An aspartate sits near the middle of a helix on the target, an alpha/beta hydrolase from Sphingomonadaceae, with an arginine about one turn before it and a glutamate two turns after. This charged stretch, bordered by nonpolar side chains, was the site for a nanobody whose mutations were chosen by a script. All structures and binding outcomes here were computed, and none was measured.

Target sequence: PDAAFVAPNAPGLIPHMAAAHQWWPIDTFSMAERSAGADAATPVLDAFITAELETAGLANSRLLLVGFSQGAMMALHMGLRLPEVAAGIVGISGMLVAPERLDAEIRSRPPVLLIHGTEDEVVPFRSMDLAATYLEQAGVPTETHISAGEEHGIAPDGLEAAIAFARRVLV

Starting nanobody: QVQLQESGGGLVQPGGSLRLSCAASGSAISIYAVGWYRQPPGKQREWVATIRVTGSTDYADSVKGRFAISRDNAKNTVYLQMNDLKPEDTAVYYCNAFNVNGDSWGQGTQVTVSS

Predicted starting complex, target first:
């Protein structure tokens, strides 16, 4: 299809680390460290997306941001702060890194799908409920998909939900 | 600081109904997302349902259409209405109140569905 799918990865020195790259250090997840990391990574990701859309000749209405774990955190953080609304955001096993700042900083309200496993202890399952709460309070159309019994990862049912969501928002 | 106390459990026949209550004290339940979890005999605790501060809800597939979570902020209480109960619903049911500052758990209430 004629759409841009962006799966944020940390800017890296080594391509083989793209799926494992960190946008910021993750051995300690303080609120300040998570938000500072996301803030620092935002202009890098914004520049990348802008270049990719220009190269493809596509508008933000054809942009779907998809992220897993730290990538989900970045997709949510940056995607809601884009002045031109994206087609949607899929956050898999993520969280909002600065939920208290969202109301003041939000620039656009694309539809969001949050996907999470009930047994995730790396990014606790309850993080999805917190994210959904803040997104809903900010007026963001929010859907959830819960993978029963799944830990930190992308389960087949979650992938199916992401594909179905992508079809709905990119039509 | 919120303290939670579950009640409403008991013995019920298959097809029966129960309503569980999660009464909060020490803080307003209205500022928390509240979840119900259950621990069947000999098994790990599993998520059942959530009601968020906004009132939106989610349910485990195994209970959709049979269970309903609701919130009454004036009574500082969250409820789990359980209909069409089955033997596999037998468990100790716990409520959990969660927000950015952390979470609290109740002590649990036993639900037994048996002929």
């Amino acid at each position: 299809p004629d759409a841009a799918f962006v799966a944020p990865n940390a800017p890296g020195l080594i391509p083989h680390m793209a799926a494992a790259h960190q946008w910021w250090p993750i051995d300690t997840f303080s609120m300040a460290e998570r938000s500072a990391g996301a803030d620092a990574a935002t202009p890098v990701l914004d520049a990348f997306i802008t270049a990719e859309l220009e190269t493809a000749g596509l508008a933000n209405s054809r942009l779907l941001l998809v992220g897993f774990s730290q990538g989900a955190m970045m997709a949510l953080h940056m995607g809601l702060r884009l002045p031109e609304v994206a087609a949607g955001i899929v956050g898999i096993s993520g969280m909002l890194v600065a939920p208290e700042r969202l109301d003041a900083e939000i620039r656009s309200r694309p539809p969001v799908l949050l996907i999470h496993g009930t047994e995730d202890e790396v990014v606790p399952f309850r993080s999805m409920d917190l994210a959904a709460t803040y997104l809903e309070q900010a007026g963001v159309p929010t859907e959830t998909h819960i993978s029963a019994g799944e830990e930190h990862g992308i389960a087949p049912d979650g992938l199916e939900a992401a594909i179905a969501f992508a079809r709905r928002v990119l039509v | 600081q919120v303290q939670l106390q579950e009640s409403g459990g008991g013995l019920v026949q298959p097809g029966g109904s129960l309503r569980l209550s999660c009464a909060a004290s020490g803080s307003a339940i209205s500022i928390y997302a509240v979840g119900w979890y259950r621990q069947p005999p000999g098994k790990q605790r599993e998520w059942v349902a959530t009601i968020r501060v906004t009132g939106s809800t989610d349910y485990a597939d195994s209970v959709k259409g049979r269970f309903a979570i609701s919130r009454d902020n004036a009574k500082n209480t969250v409820y789990l209405q359980m209909n069409d109960l089955k033997p596999e619903d037998t468990a100790v049911y716990y409520c959990n109140a969660f927000n950015v500052n952390g979470d609290s758990w109740g002590q649990g209430t036993q639900v037994t569905v048996s002929s």

Numbering runs sequentially along each chain, with no antibody scheme applied. In the starting model, the nanobody's CDR2 met that aspartate, D129, through T50 and R52, and the glutamate, E136, through T54 and S56. In CDR3, F98 and D103 met the arginine, R126. Framework residue W47 lay against the target's T118, F125 and I146. Each variant was made from the running best and compared with it.

## Variant 1: T50L/R52S

The CDR2 pair T50L/R52S was predicted to bind far more weakly than the starting design. T50 had hydrogen-bonded to the target's D129, while R52 had formed a salt bridge with it and rested against A132. Leucine cannot make that hydrogen bond, and serine has neither arginine's reach nor its charge. No reliable pose emerged, plausibly because the aspartate had lost both polar partners.

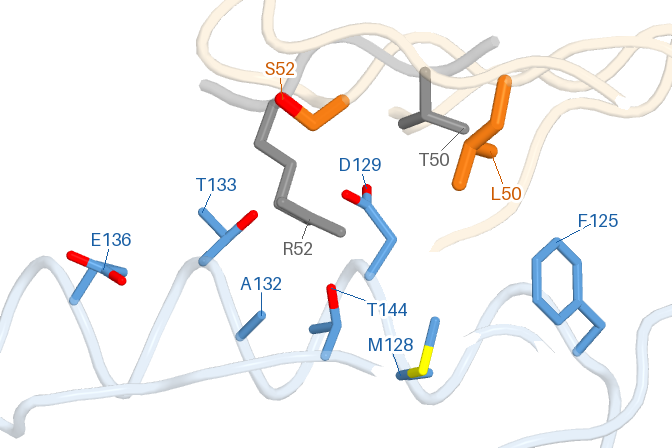
Binder mutations T50L and R52S near target D129, A132 and E136, with old side chains gray, new ones orange and target residues blue. Here and below, any dashes link polar atoms that lie close in one sampled model; the text follows the consensus of the predictions, so the two can differ.

## Variant 2: D58L/D103E

With D58L in CDR2 and D103E in CDR3, predicted binding was far weaker. D58 had hydrogen-bonded to the target's T144 and touched I146, but it also lay near the like charge of D129. Leucine removed both the repulsion and the hydrogen-bonding group, while glutamate lengthened the side chain that had paired with the target's R126. The model could not place this variant with confidence, leaving the responsible mutation unclear.

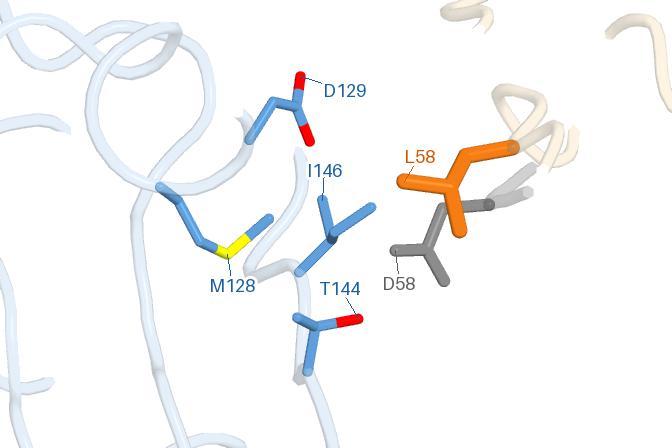
Binder mutation D58L beside target M128, D129, T144 and I146.

## Variant 3: D58G/D103P

D58G/D103P was also expected to bind far more weakly, and it had no trustworthy pose. Glycine left no side chain to reach the target's T144 or I146. Proline gave up the charge facing R126 and restricted the CDR3 backbone, so lost contacts or a changed loop shape could have been responsible.

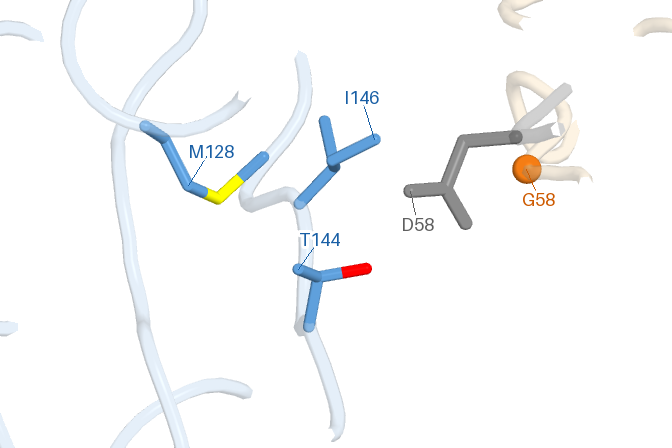
Binder mutation D58G with target M128, T144 and I146.

## Variant 4: D58E/F98H

Combining D58E with F98H in CDR3 gave far weaker predicted binding. Glutamate kept a negative charge in the neighbourhood of the target's D129. Histidine replaced the phenyl ring that had lain against R126 with a smaller, more polar one. Either might have hurt, but there was no dependable pose to inspect.

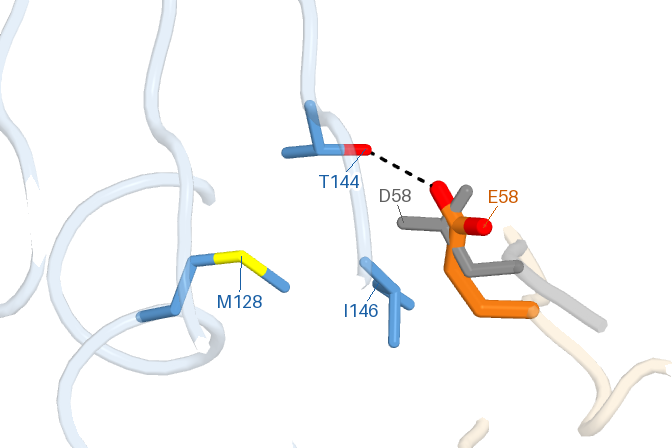
Binder mutation D58E near target M128, T144 and I146.

## Variant 5: R52F/D103F

The R52F/D103F variant was predicted to bind far more weakly. The original residues had formed salt bridges with the target's D129 and R126, respectively. Phenylalanine offers plenty of surface but no charge to answer either one, which may be why the model found no convincing arrangement. The starting design remained the running best.

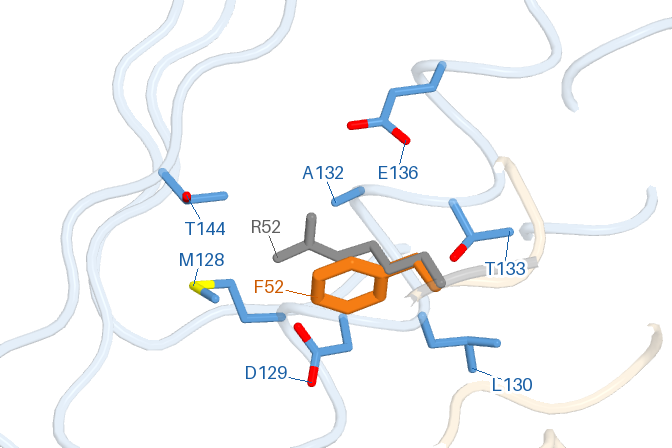
Binder mutation R52F near target D129, A132 and E136, with the variant laid onto the earlier design's pose.

## Variant 6: A33V/D103G

A33V in CDR1, together with D103G, was predicted to bind more tightly and became the running best. A33 had made no consistent contact, whereas the larger valine reached the target's D129. Glycine gave up the salt bridge to R126, so that bridge was dispensable here.

Nearby contacts shifted too. The binder's R52 gained a salt bridge to E136, and F98 took over from V100 in touching the target's L130. A better fit along the helix may have outweighed the lost charge pair, though neither mutation was tested alone.

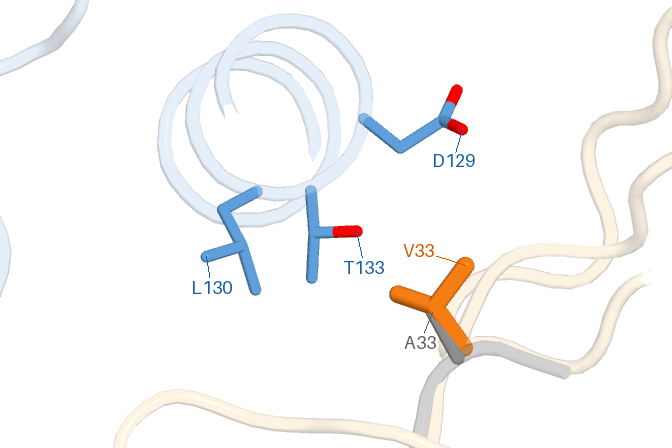
Binder mutation A33V beside target D129, L130 and T133.

## Variant 7: T50S/G103D

Predicted binding tightened with T50S/G103D, and both mutations were carried forward. In the previous model, T50 had only grazed the target's D129. Serine, which keeps the hydroxyl without the methyl group, hydrogen-bonded to it. Returning aspartate to position 103 restored the salt bridge with R126.

The binder's V33 now also touched L130, and V100 reached the target's P99, while the hydrogen bonds from S56 to E136 and from D58 to T144 disappeared. The recovered polar contacts to D129 and R126 may together have repaid those losses.

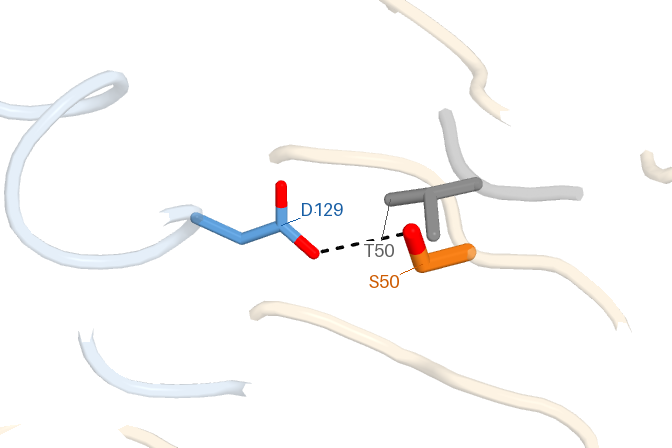
Binder mutation T50S next to target D129.

## Variant 8: F98Y/D103I

F98Y/D103I was expected to bind more weakly than the running best. Tyrosine kept phenylalanine's contacts with the target's R126 and L130, and also reached D129, making a hydrogen bond. Isoleucine still touched R126 but could not pair with its charge.

The binder's S56 and D58 regained their hydrogen bonds, while V33 lost L130 and V100 lost P99. The added hydrogen bonds apparently did not make up for the missing salt bridge and nonpolar contacts.

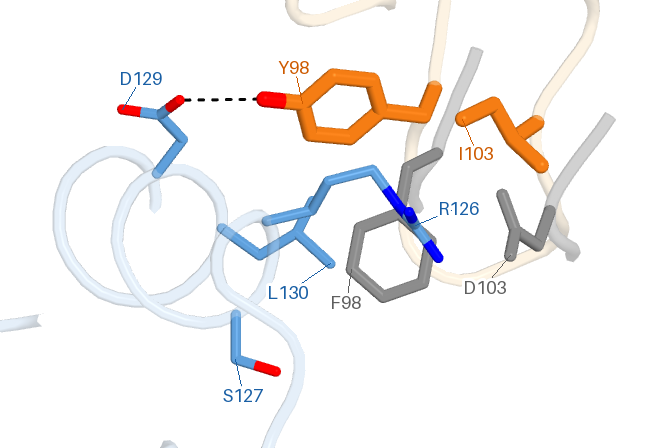
Binder mutations F98Y and D103I with target R126, D129 and L130.

## Variant 9: V53K/F98E

For V53K in CDR2 paired with F98E, the prediction was far weaker binding. V53 had rested on the target's T133, and F98 on R126 and L130. Glutamate might seem a natural partner for R126, but it is a poor cover for leucine, and D129 is close by. Charging both nonpolar positions may have been too costly, although the pose was too uncertain to tell.

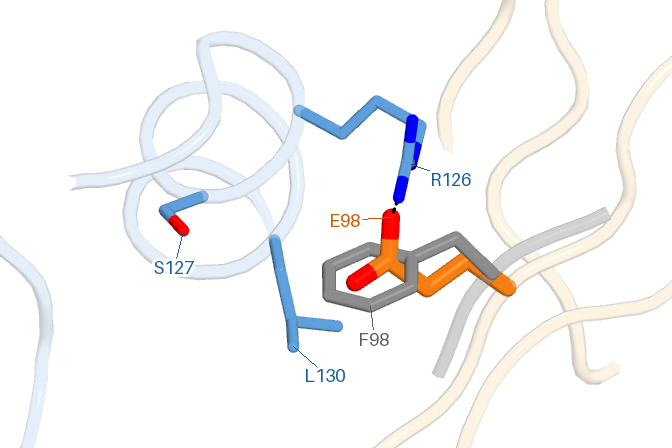
Binder mutation F98E near target R126, S127 and L130.

## Variant 10: D58M/G102E

D58M, with G102E in CDR3, was predicted to bind more tightly, making this the running best. D58 had touched the target's I146 while holding its negative charge near D129. Methionine removed that charge, kept I146 and extended to F125 and M128, a nonpolar patch suited to a long, flexible side chain.

Position 102 made no lasting contact before or after. The contacts therefore point toward methionine, but the two mutations were never separated. Removing the charge was no guarantee either, since the leucine and glycine variants had fared badly alongside other partner mutations.

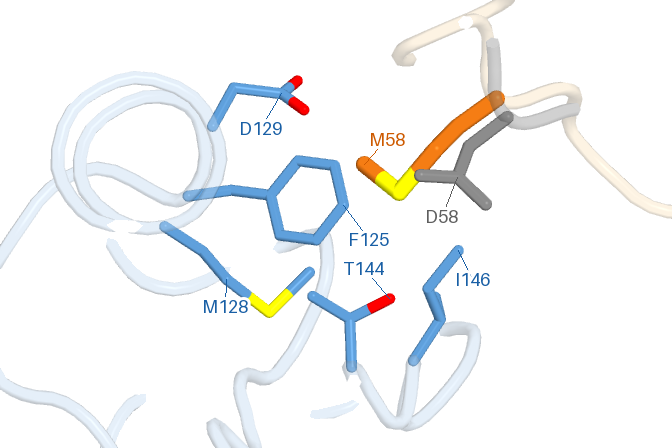
Binder mutation D58M among target F125, M128, D129 and I146.

## Variant 11: N99G/D103E

Two CDR3 mutations, N99G/D103E, weakened predicted binding. The binder's residue 99 only brushed the target's L130 in either form, and glutamate preserved the salt bridge to R126.

The differences lay elsewhere. The binder's Y37 gained a hydrogen bond to R126, F98 reached S127, and N101 touched the target's M31. Meanwhile, S50 and T54 lost their hydrogen bonds to D129 and E136, and R52 left A132. The altered loop may have shifted the nanobody at the expense of CDR2's fit.

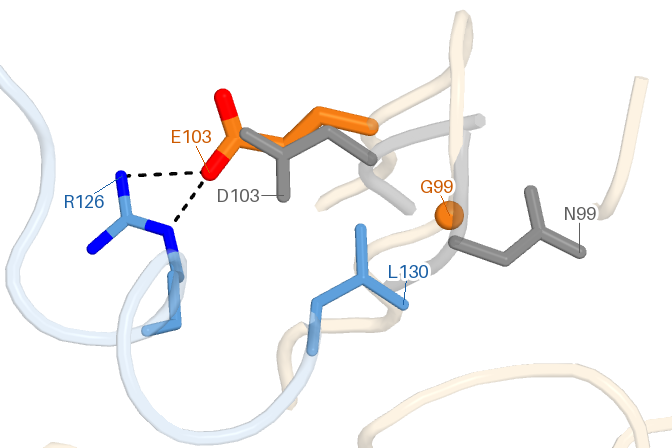
Binder mutations N99G and D103E with target R126 and L130.

## Variant 12: R52S/N101D

R52S, joined by N101D in CDR3, was modelled as binding far more weakly. Arginine had bridged the target's D129 and E136 while lying against A132, whereas serine merely skimmed T133. The binder's T54 also lost its hydrogen bond to E136. Since residue 101 had no stable contact either way, the loss of arginine was the likelier cause.

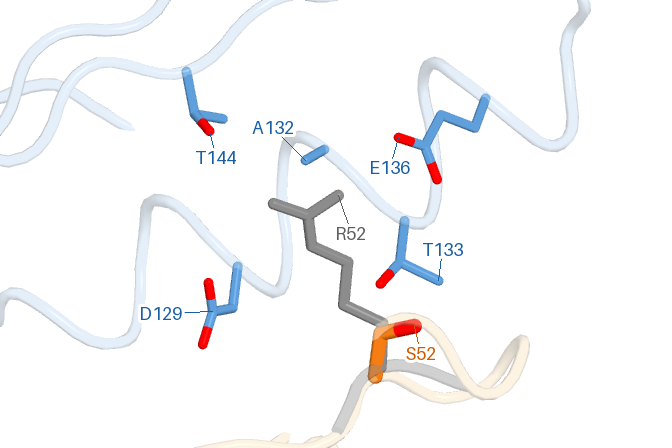
Binder mutation R52S near target D129, A132, T133 and E136.

## Variant 13: F98P/D103R

Far weaker binding was predicted for F98P/D103R. Proline removed the ring that had covered the target's R126 and L130, and it could have distorted CDR3. Arginine put a positive charge where aspartate had paired with R126. Both are plausible penalties, but no credible pose was available to distinguish them.

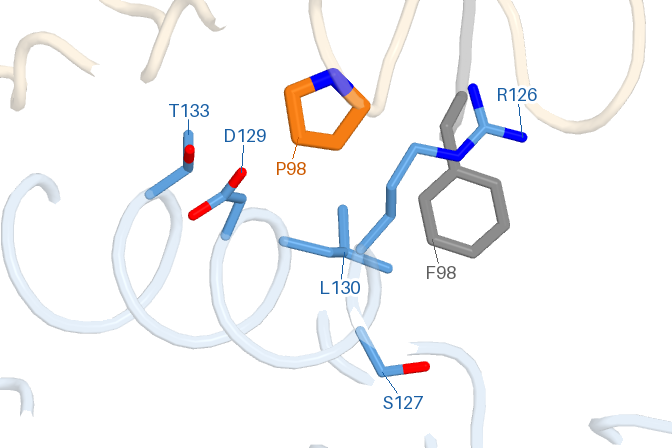
Binder mutation F98P near target R126, D129 and L130.

## Variant 14: S50K/D103E

S50K/D103E was expected to bind far more weakly, and its placement was unreliable. Serine had hydrogen-bonded to the target's D129, and lysine could in principle pair with that charge. However, a long side chain may not fit where a short one already reaches. Glutamate at position 103 had kept the R126 bridge in variant 11, which makes lysine suspect, though no variant with that glutamate had come out ahead.

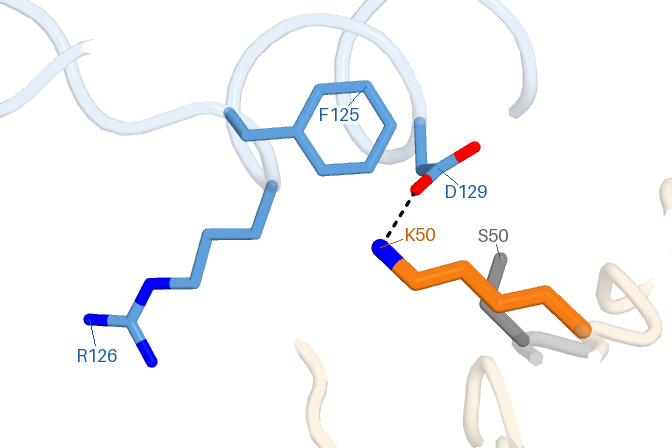
Binder mutation S50K with target F125, R126 and D129.

## Variant 15: R52N/S56K

With R52N/S56K in CDR2, the nanobody was predicted to bind far more weakly. Asparagine hydrogen-bonded to the target's T133 but gave up arginine's contacts with D129, A132 and E136. Lysine formed a salt bridge to E136, which S56 had hardly reached.

The binder's M58 also gained contact with D129, while T54 lost its hydrogen bond to E136 and V100 left Y134. A nearby positive charge apparently could not replace an arginine that served both acidic residues.

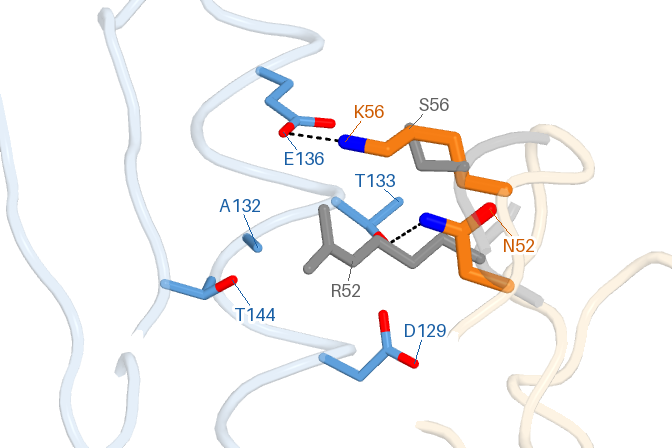
Binder mutations R52N and S56K near target D129, T133 and E136.

## What this target wants

The overall best was variant 10, carrying A33V/T50S/D58M/G102E relative to the start. It had a confidently modelled interface and was predicted to bind far more tightly than the starting nanobody.

Final sequence: QVQLQESGGGLVQPGGSLRLSCAASGSAISIYVVGWYRQPPGKQREWVASIRVTGSTMYADSVKGRFAISRDNAKNTVYLQMNDLKPEDTAVYYCNAFNVNEDSWGQGTQVTVSS

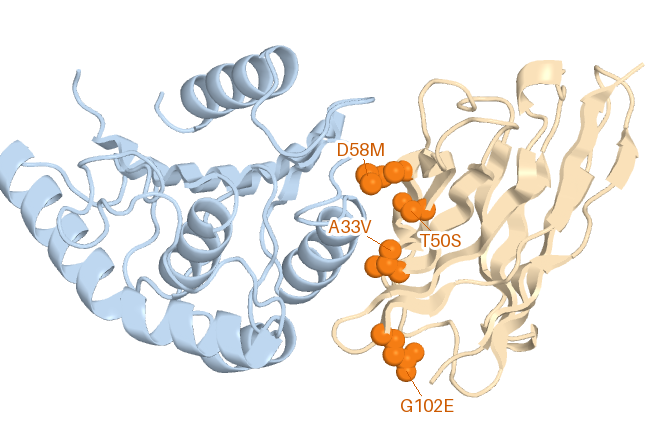
The final complex, with the target pale blue, the binder pale orange and side chains that differ from the start shown as orange spheres.

The predictions favor a binder built around the target's D129. Arginine at binder position 52 spanned D129 and E136, and every variant that replaced it was predicted to bind far more weakly. A small hydroxyl side chain at 50 and threonine at 54 supplied hydrogen bonds to those same acids. Aspartate at 103 suited the target's R126, although one improved design managed without it.

Around these polar contacts, the models favor nonpolar side chains: W47 and M58 on the target's F125 and I146, V33 and F98 on L130, V53 on T133, and V100 on P99 and Y134. They argue against bulk at binder position 50, an acid at 58, and polar residues or proline at 98. Because the mutations came in pairs, these preferences are inferences, but the predictions repeatedly disfavored new polar contacts that came at the cost of the existing fit along the helix.